# Designing a nanobody against a Pseudovibrio acetyltransferase

Target, a GNAT family acetyltransferase from Pseudovibrio: MTLILSSDDAPHFLTQLCDWFAQEWGELDPVNLRQSDLEGPSPLLAISEEGKLIGGLAFTIAPEPQSTTNSIWINALLVAPEHRRKGIASKLVSAAEKAAALKGITELFVYTEYAALYTGCFWELLETKEGNSVLSKALEPRVREEPL

Starting nanobody, numbered sequentially along the chain: EVQLVESGGGLVQPGGSLRLSCAASGFTVSRASMAWFRQAPGKEREGVSGIVGRRGRTYYADSVKGRFTISSDNAKNTVYLQMNSLRPEDTAVYYCARPNGYGPPWKYPGFMAYWGKGTLVTVSS

The two are predicted to dock like this:
Amino acid sequence: MTLILSSDDAPHFLTQLCDWFAQEWGELDPVNLRQSDLEGPSPLLAISEEGKLIGGLAFTIAPEPQSTTNSIWINALLVAPEHRRKGIASKLVSAAEKAAALKGITELFVYTEYAALYTGCFWELLETKEGNSVLSKALEPRVREEPL
Amino acid sequence: EVQLVESGGGLVQPGGSLRLSCAASGFTVSRASMAWFRQAPGKEREGVSGIVGRRGRTYYADSVKGRFTISSDNAKNTVYLQMNSLRPEDTAVYYCARPNGYGPPWKYPGFMAYWGKGTLVTVSS
């Protein structure tokens, strides 16, 4: 059974996940992690029954389409090649929706070559250009604790 | 202090060639993804080409495939865009950019954390 965890709960896998992302898409500049008061969830991990990292998902902050308003985007999603086509990507997307909702995020965005994954998770297709799509998902708000 | 400085723009006849340069400082080009965007008057900024990841995989917009080539020179910490068979439709300000996000960000300007000032390319007879 594949286990989906926040990287907050298993931080030693985060280095491995970040290395996978960097190999695929290059190193990020950590100085730009500073944003306004908007904060996305920590990266998510997919862990095999044998306790190995087999996938992950990360978020970023970027403007909404046709807007200057920043929102949270699913920015990266990888599944190890030998574990693909087993529903792990869909499990990661579903966990991302829940993690974002818990942080009070009301809408997520994604830019992807794999629109069918997200429409299969009931995301709304906003636009497609040259094989890449922008989709969004409205999230049910979770109960927030108010400061005392 | 990341800086990106484009150069090599100018006026060229249709069918001509130009090579754009993007000199980078504050990071190592070979360890990052880099992209070229362009913006024609009255149009939205659009992705032209990307060089992605440590493997240096290259991507091109359909409108420039076969005519434009992205490359890098790690010793000079510089990214290039070789533009051949230029057309009037290629007239635009060209920008070099670096993302602050994973995924295939080379096409989406909202994922770019750093931009150069741009260099003007005019293709006119």

All structures and outcomes here come from computed predictions, not measurements.

## Round 1

Q: Does S33Q, written S33→Q+Y102→D together with its partner change, bring stronger predicted binding than the starting design?

A: No, predicted binding weakens greatly. Originally, binder S33 hydrogen-bonds to the backbone of target W25, and binder Y102 nestles among target F21, W25, L28, N75 and A76. The variant cannot be placed reliably. Putting a charge in that largely hydrophobic pocket is a plausible cause, though either change could be responsible.

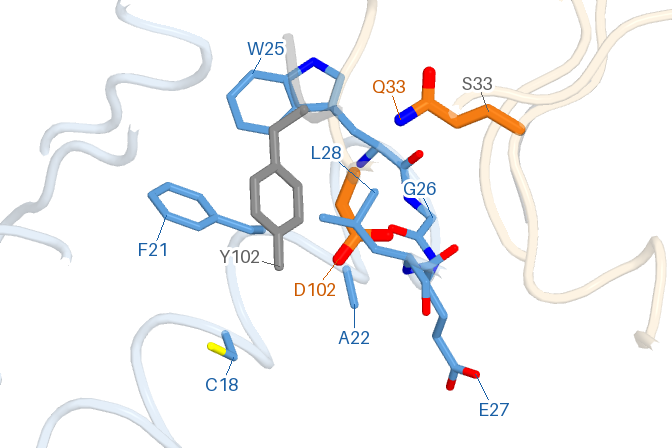
S33→Q+Y102→D overlaid on the earlier pose near target F21, W25 and L28, with old side chains gray, new ones orange and target residues blue. The close-ups each come from a single predicted structure, whose polar contacts are dashed; some don't hold up in repeat predictions, and the text doesn't count them.

## Round 2

Q: Where does G101→V stand against the best design so far in predicted binding?

A: Ahead, and it is kept. In the binder's CDR3 loop, G101 only grazes target L28 and N75, whereas valine rests against target T60. Binder N100 gains contacts with target L28 and D29, although binder Y102 and P104 lose some. Valine probably fills spare space and steadies the loop.

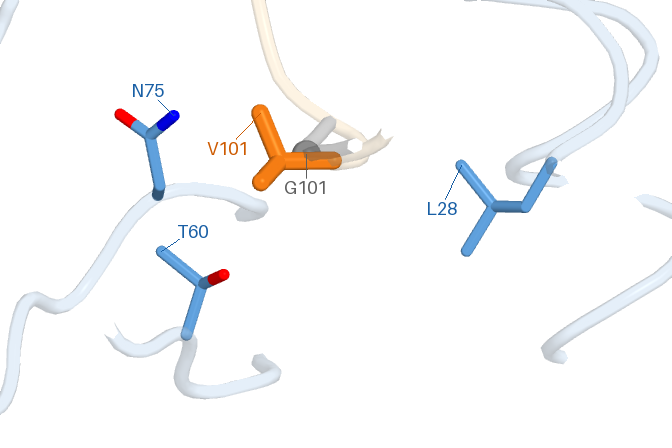
G101→V with target L28, T60 and N75.

## Round 3

Q: Is P105→S predicted to bind better, worse or the same as the best design so far?

A: Better, and it is carried forward. Proline and serine both merely brush target Y111, so direct contact does not explain the gain. A freer loop may settle differently: binder P104 regains target Y111 and binder R54 forms a backbone hydrogen bond with target Q23, while binder Y102 and G103 give up contacts.

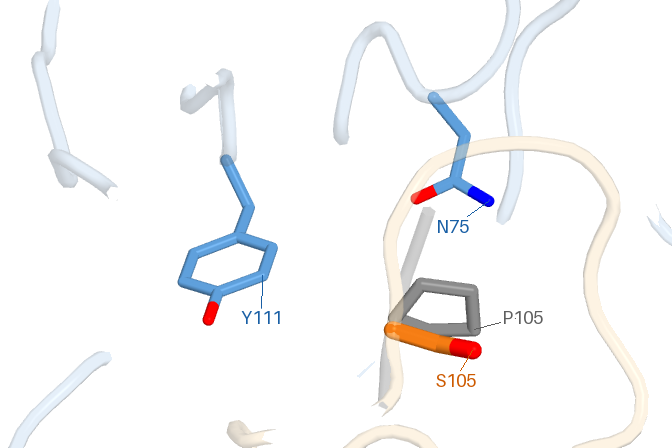
P105→S with target N75 and Y111.

## Round 4

Q: Is Y102→F predicted to improve on the best design so far?

A: No, it is roughly equal, so tyrosine stays. Either ring lies against target F21, A22 and L28. The backbone hydrogen bond to target N75 drops out, while binder F111 gains contact there. The hydroxyl seems to add little.

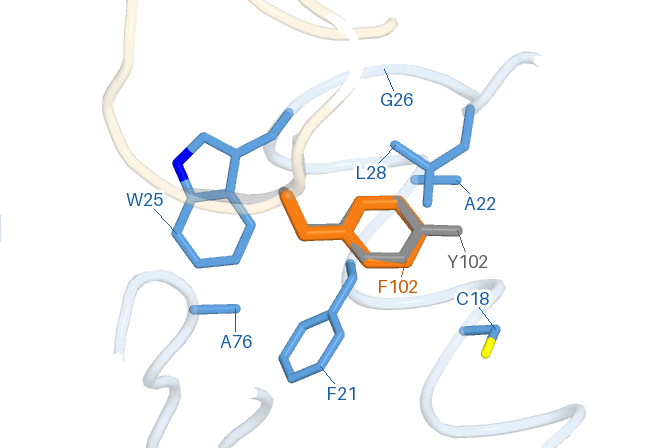
Y102→F with target F21, A22 and L28.

## Round 5

Q: Does R98→L give stronger modelled binding than the best design so far?

A: No, modelled binding weakens sharply. Binder R98 hydrogen-bonds to the backbone of target E27. Leucine, shorter and lacking a side-chain donor, finds no lasting contact. The salt bridge from binder R55 to target E24 also disappears, suggesting effects beyond CDR3.

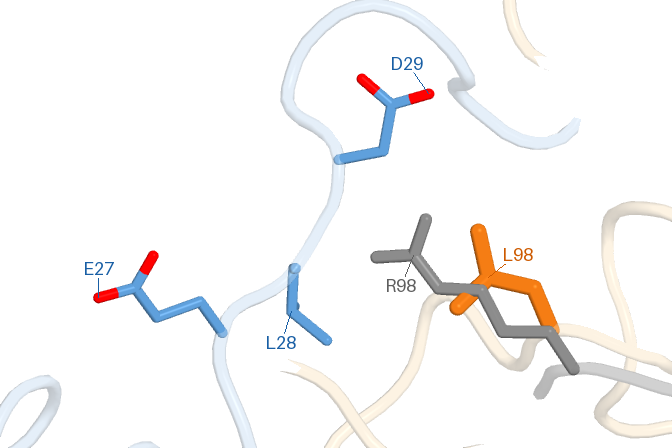
R98→L with target E27, L28 and D29.

## Round 6

Q: Where do the predictions place R57→F+Y114→K relative to the best design so far?

A: Behind it. Binder R57 forms a salt bridge with target E24, and binder Y114 both leans on and hydrogen-bonds to target D29 and N32. Neither replacement holds a contact, even though lysine could in principle pair with aspartate. The cost cannot be assigned to one change.

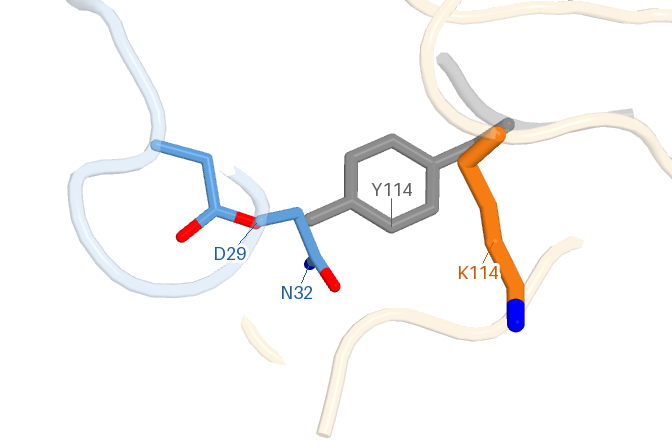
Y114→K with target D29 and N32.

## Round 7

Q: Is V101→G expected to bind better, worse or the same as the best design so far?

A: Far worse in the prediction. Binder V101 sits against target T60 and N75, while glycine only skims L28 and N75. Binder P104 also loses target Y111. This reversal supports round 2: the valine side chain matters with S105 present too.

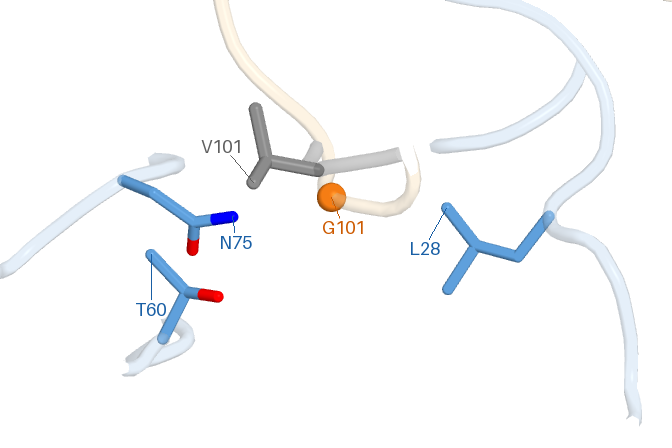
V101→G with target L28, T60 and N75.

## Round 8

Q: Is S33→R+Y102→L a predicted improvement on the best design so far?

A: No, it is a large step backward. Arginine touches target W25 but lacks serine's hydrogen bond to its backbone. Leucine retains target F21, L28 and N75 but misses A22, and binder R55 loses its salt bridge to target E24. Crowding at position 33, a poorer fit at 102, or both may be responsible.

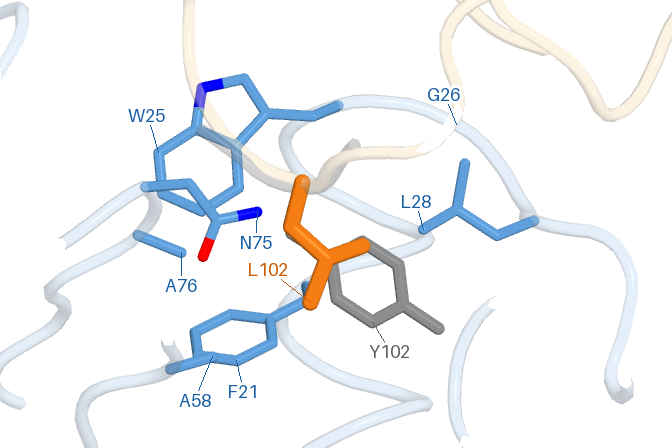
Y102→L with target F21, L28 and N75.

## Round 9

Q: Does S33→D strengthen predicted binding over the best design so far?

A: No, predicted binding weakens. Aspartate lies against target W25, and the hydrogen bond moves from the W25 backbone to that of target G26. Binder R55 again loses target E24. A larger, negative side chain may sit poorly beside this acidic stretch.

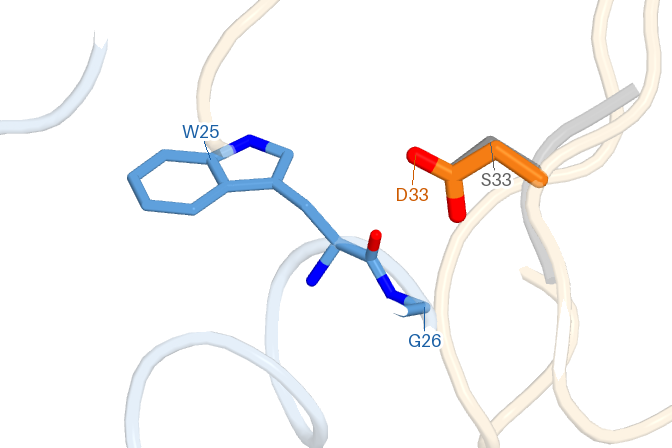
S33→D with target W25 and G26.

## Round 10

Q: Where does G103→L stand against the best design so far in computed binding?

A: Far behind. Binder G103 has only glancing contact with target W25, N75 and A76. Leucine presses against N75, and neighbouring binder Y102 trades target A22 for W25 and N75. The added bulk seems to shift the ring within its pocket.

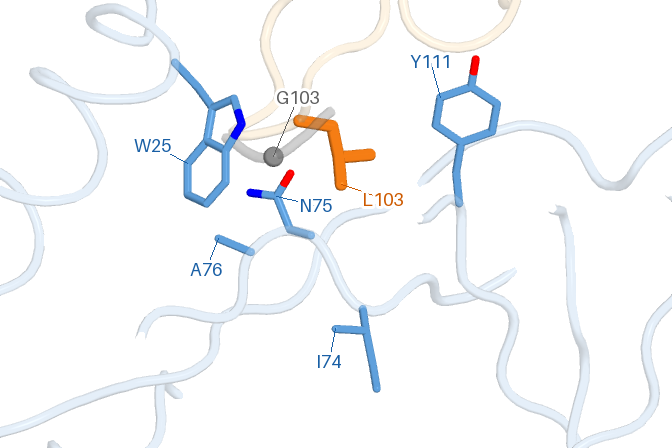
G103→L with target W25, N75 and A76.

## Round 11

Q: Is G103→P+Y108→H predicted to be better, worse or the same as the best design so far?

A: Much worse. Proline meets target N75, and binder Y102 again leaves target A22. Binder Y108 lies against target W73 and Y111, whereas the smaller, more polar histidine scarcely reaches Y111. Both a constrained loop and lost aromatic packing could contribute.

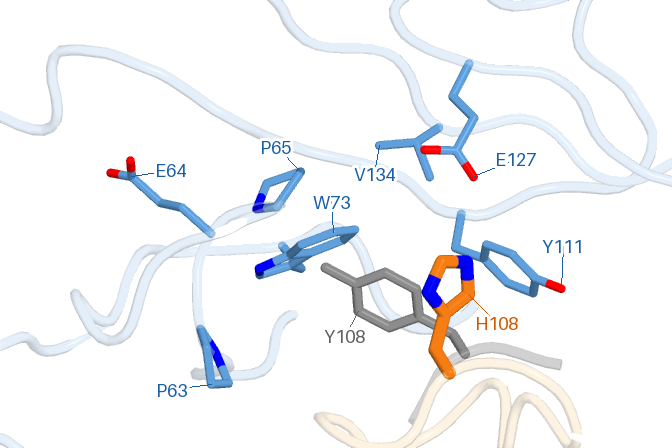
Y108→H with target W73, Y111 and V134.

## Round 12

Q: Is F111→W expected to improve on the best design so far?

A: No, it is a predicted step backward. Binder F111 fits against target A62, W73 and Y111. Tryptophan keeps the aromatic partners but exchanges A62 for N75, and binder P104 loses target Y111. The larger ring probably fits this patch less neatly.

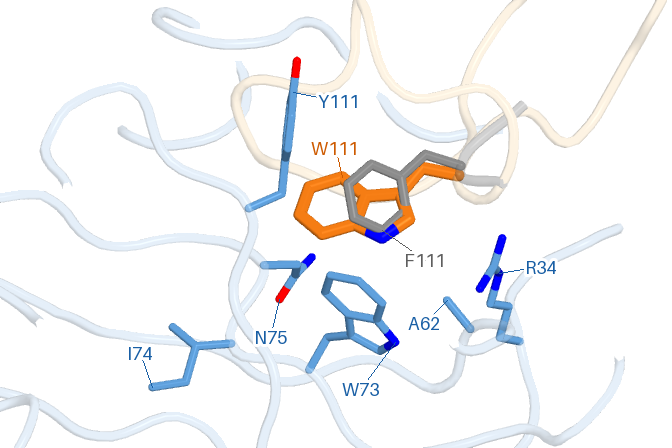
F111→W with target A62, W73, N75 and Y111.

## Round 13

Q: Does G103→Y bring stronger computed binding than the best design so far?

A: No, computed binding falls steeply. Unlike glycine, tyrosine makes firm contact with target W25 and N75, and its backbone hydrogen-bonds to N75. Yet binder Y102 once more loses target A22. Extra contacts here apparently cannot make up for disturbing the loop.

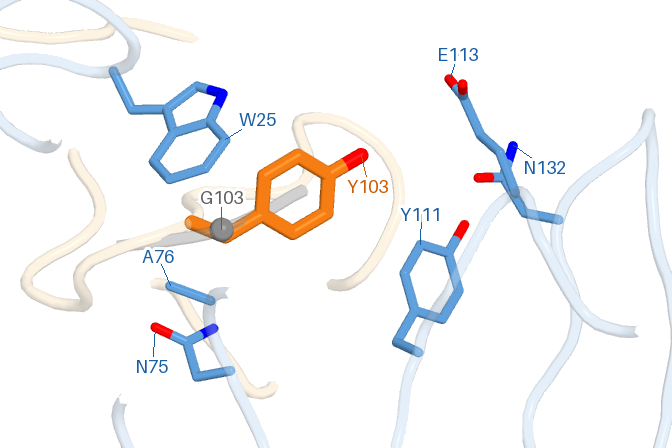
G103→Y with target W25, N75 and Y111.

## Round 14

Q: Where do the predictions put R54→P+K107→N relative to the best design so far?

A: Ahead, and both changes are kept. Proline still touches target Q23, but gives up R54's backbone hydrogen bond there and its salt bridge to target E27. N107 trades lysine's salt bridge with target E130 for a backbone hydrogen bond to target Y111. Binder A61 and W106 now meet E130, and binder F111 reaches target N75. Closer packing may outweigh the lost charge pairs, but neither change can be credited alone.

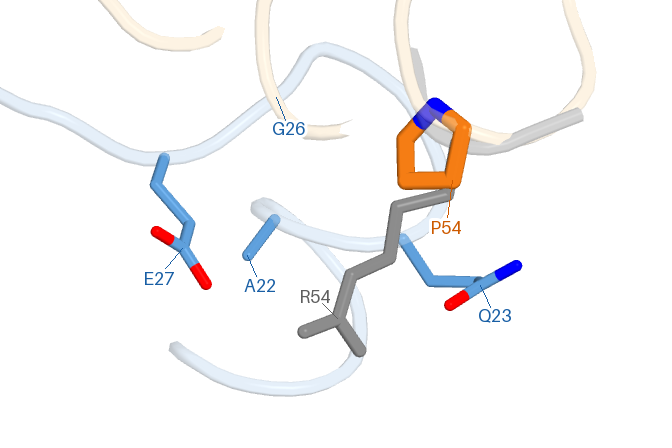
R54→P with target Q23 and E27.

## Round 15

Q: Is G110→S+F111→N modelled to bind better, worse or the same as the best design so far?

A: Worse. Binder position 110 keeps its backbone hydrogen bond to target R34. Binder F111 covers target A62, W73, N75 and Y111, while asparagine only grazes Y111. Losing the ring is the likelier cause, although the changes are not tested separately.

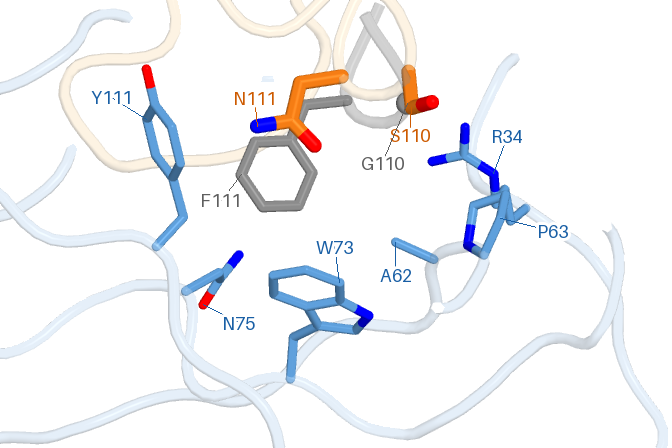
G110→S+F111→N with target R34, W73 and Y111.

## Round 16

Q: Is S33→V predicted to be an improvement on the best design so far?

A: No, it is a step backward. Valine touches target W25 but has no hydroxyl to bond with its backbone. Hydrogen bonds from binder Y59 to target E113 and from binder N107 to target Y111 also vanish. Modest size alone does not seem enough here.

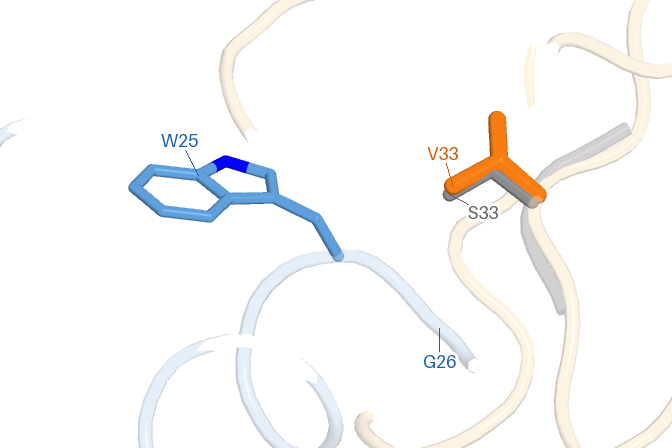
S33→V with target W25 and G26.

## Round 17

Q: Does Y102→F, now alongside P54 and N107, give stronger predicted binding than the best design so far?

A: No, predicted binding is about level, and tyrosine stays. Both residues contact target F21, A22 and L28 and hydrogen-bond through their backbone to target N75. Again the ring appears to matter more than its hydroxyl.

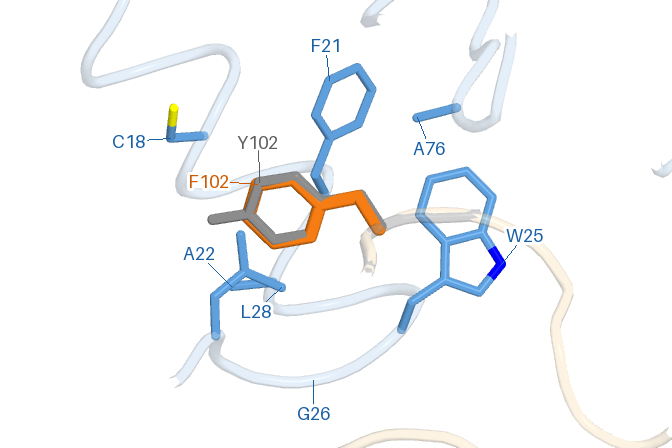
Y102→F with target F21, A22 and L28.

## The final design

The best design overall comes from round 14 and carries R54→P+G101→V+P105→S+K107→N. It is predicted to bind far better than the start, with a confidently modelled interface.

Final sequence: EVQLVESGGGLVQPGGSLRLSCAASGFTVSRASMAWFRQAPGKEREGVSGIVGPRGRTYYADSVKGRFTISSDNAKNTVYLQMNSLRPEDTAVYYCARPNVYGPSWNYPGFMAYWGKGTLVTVSS

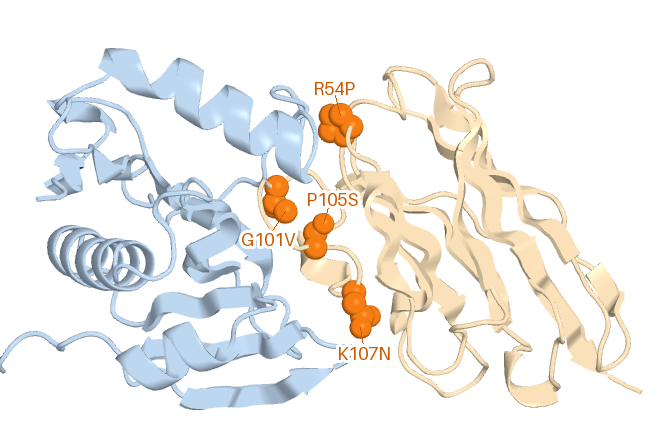
The final complex, with the target pale blue, the binder pale orange and side chains that differ from the start as orange spheres.

## What this target wants from a binder

The predictions favor a CDR3 that covers the target's hydrophobic patches. Binder position 102 takes tyrosine or phenylalanine against target F21, A22 and L28. Binder V101 rests on target T60, and the rings of binder Y108 and F111 meet target W73 and Y111.

Around these, the favored design makes polar contacts with the target's acidic stretch. Binder S33 and R98 bond to the backbones of target W25 and E27, binder R55 and R57 pair with target E24, and binder N100 and Y114 engage target D29 and N32. The predictions also prefer glycine at binder position 103, serine over proline at 105, and P54 with N107 as a pair.

They disfavor adding bulk at 103, removing the side chain at 101, leucine at 98, tryptophan at 111, and aspartate or valine at 33. A new contact is no guarantee of a predicted gain, especially when it displaces a neighbour.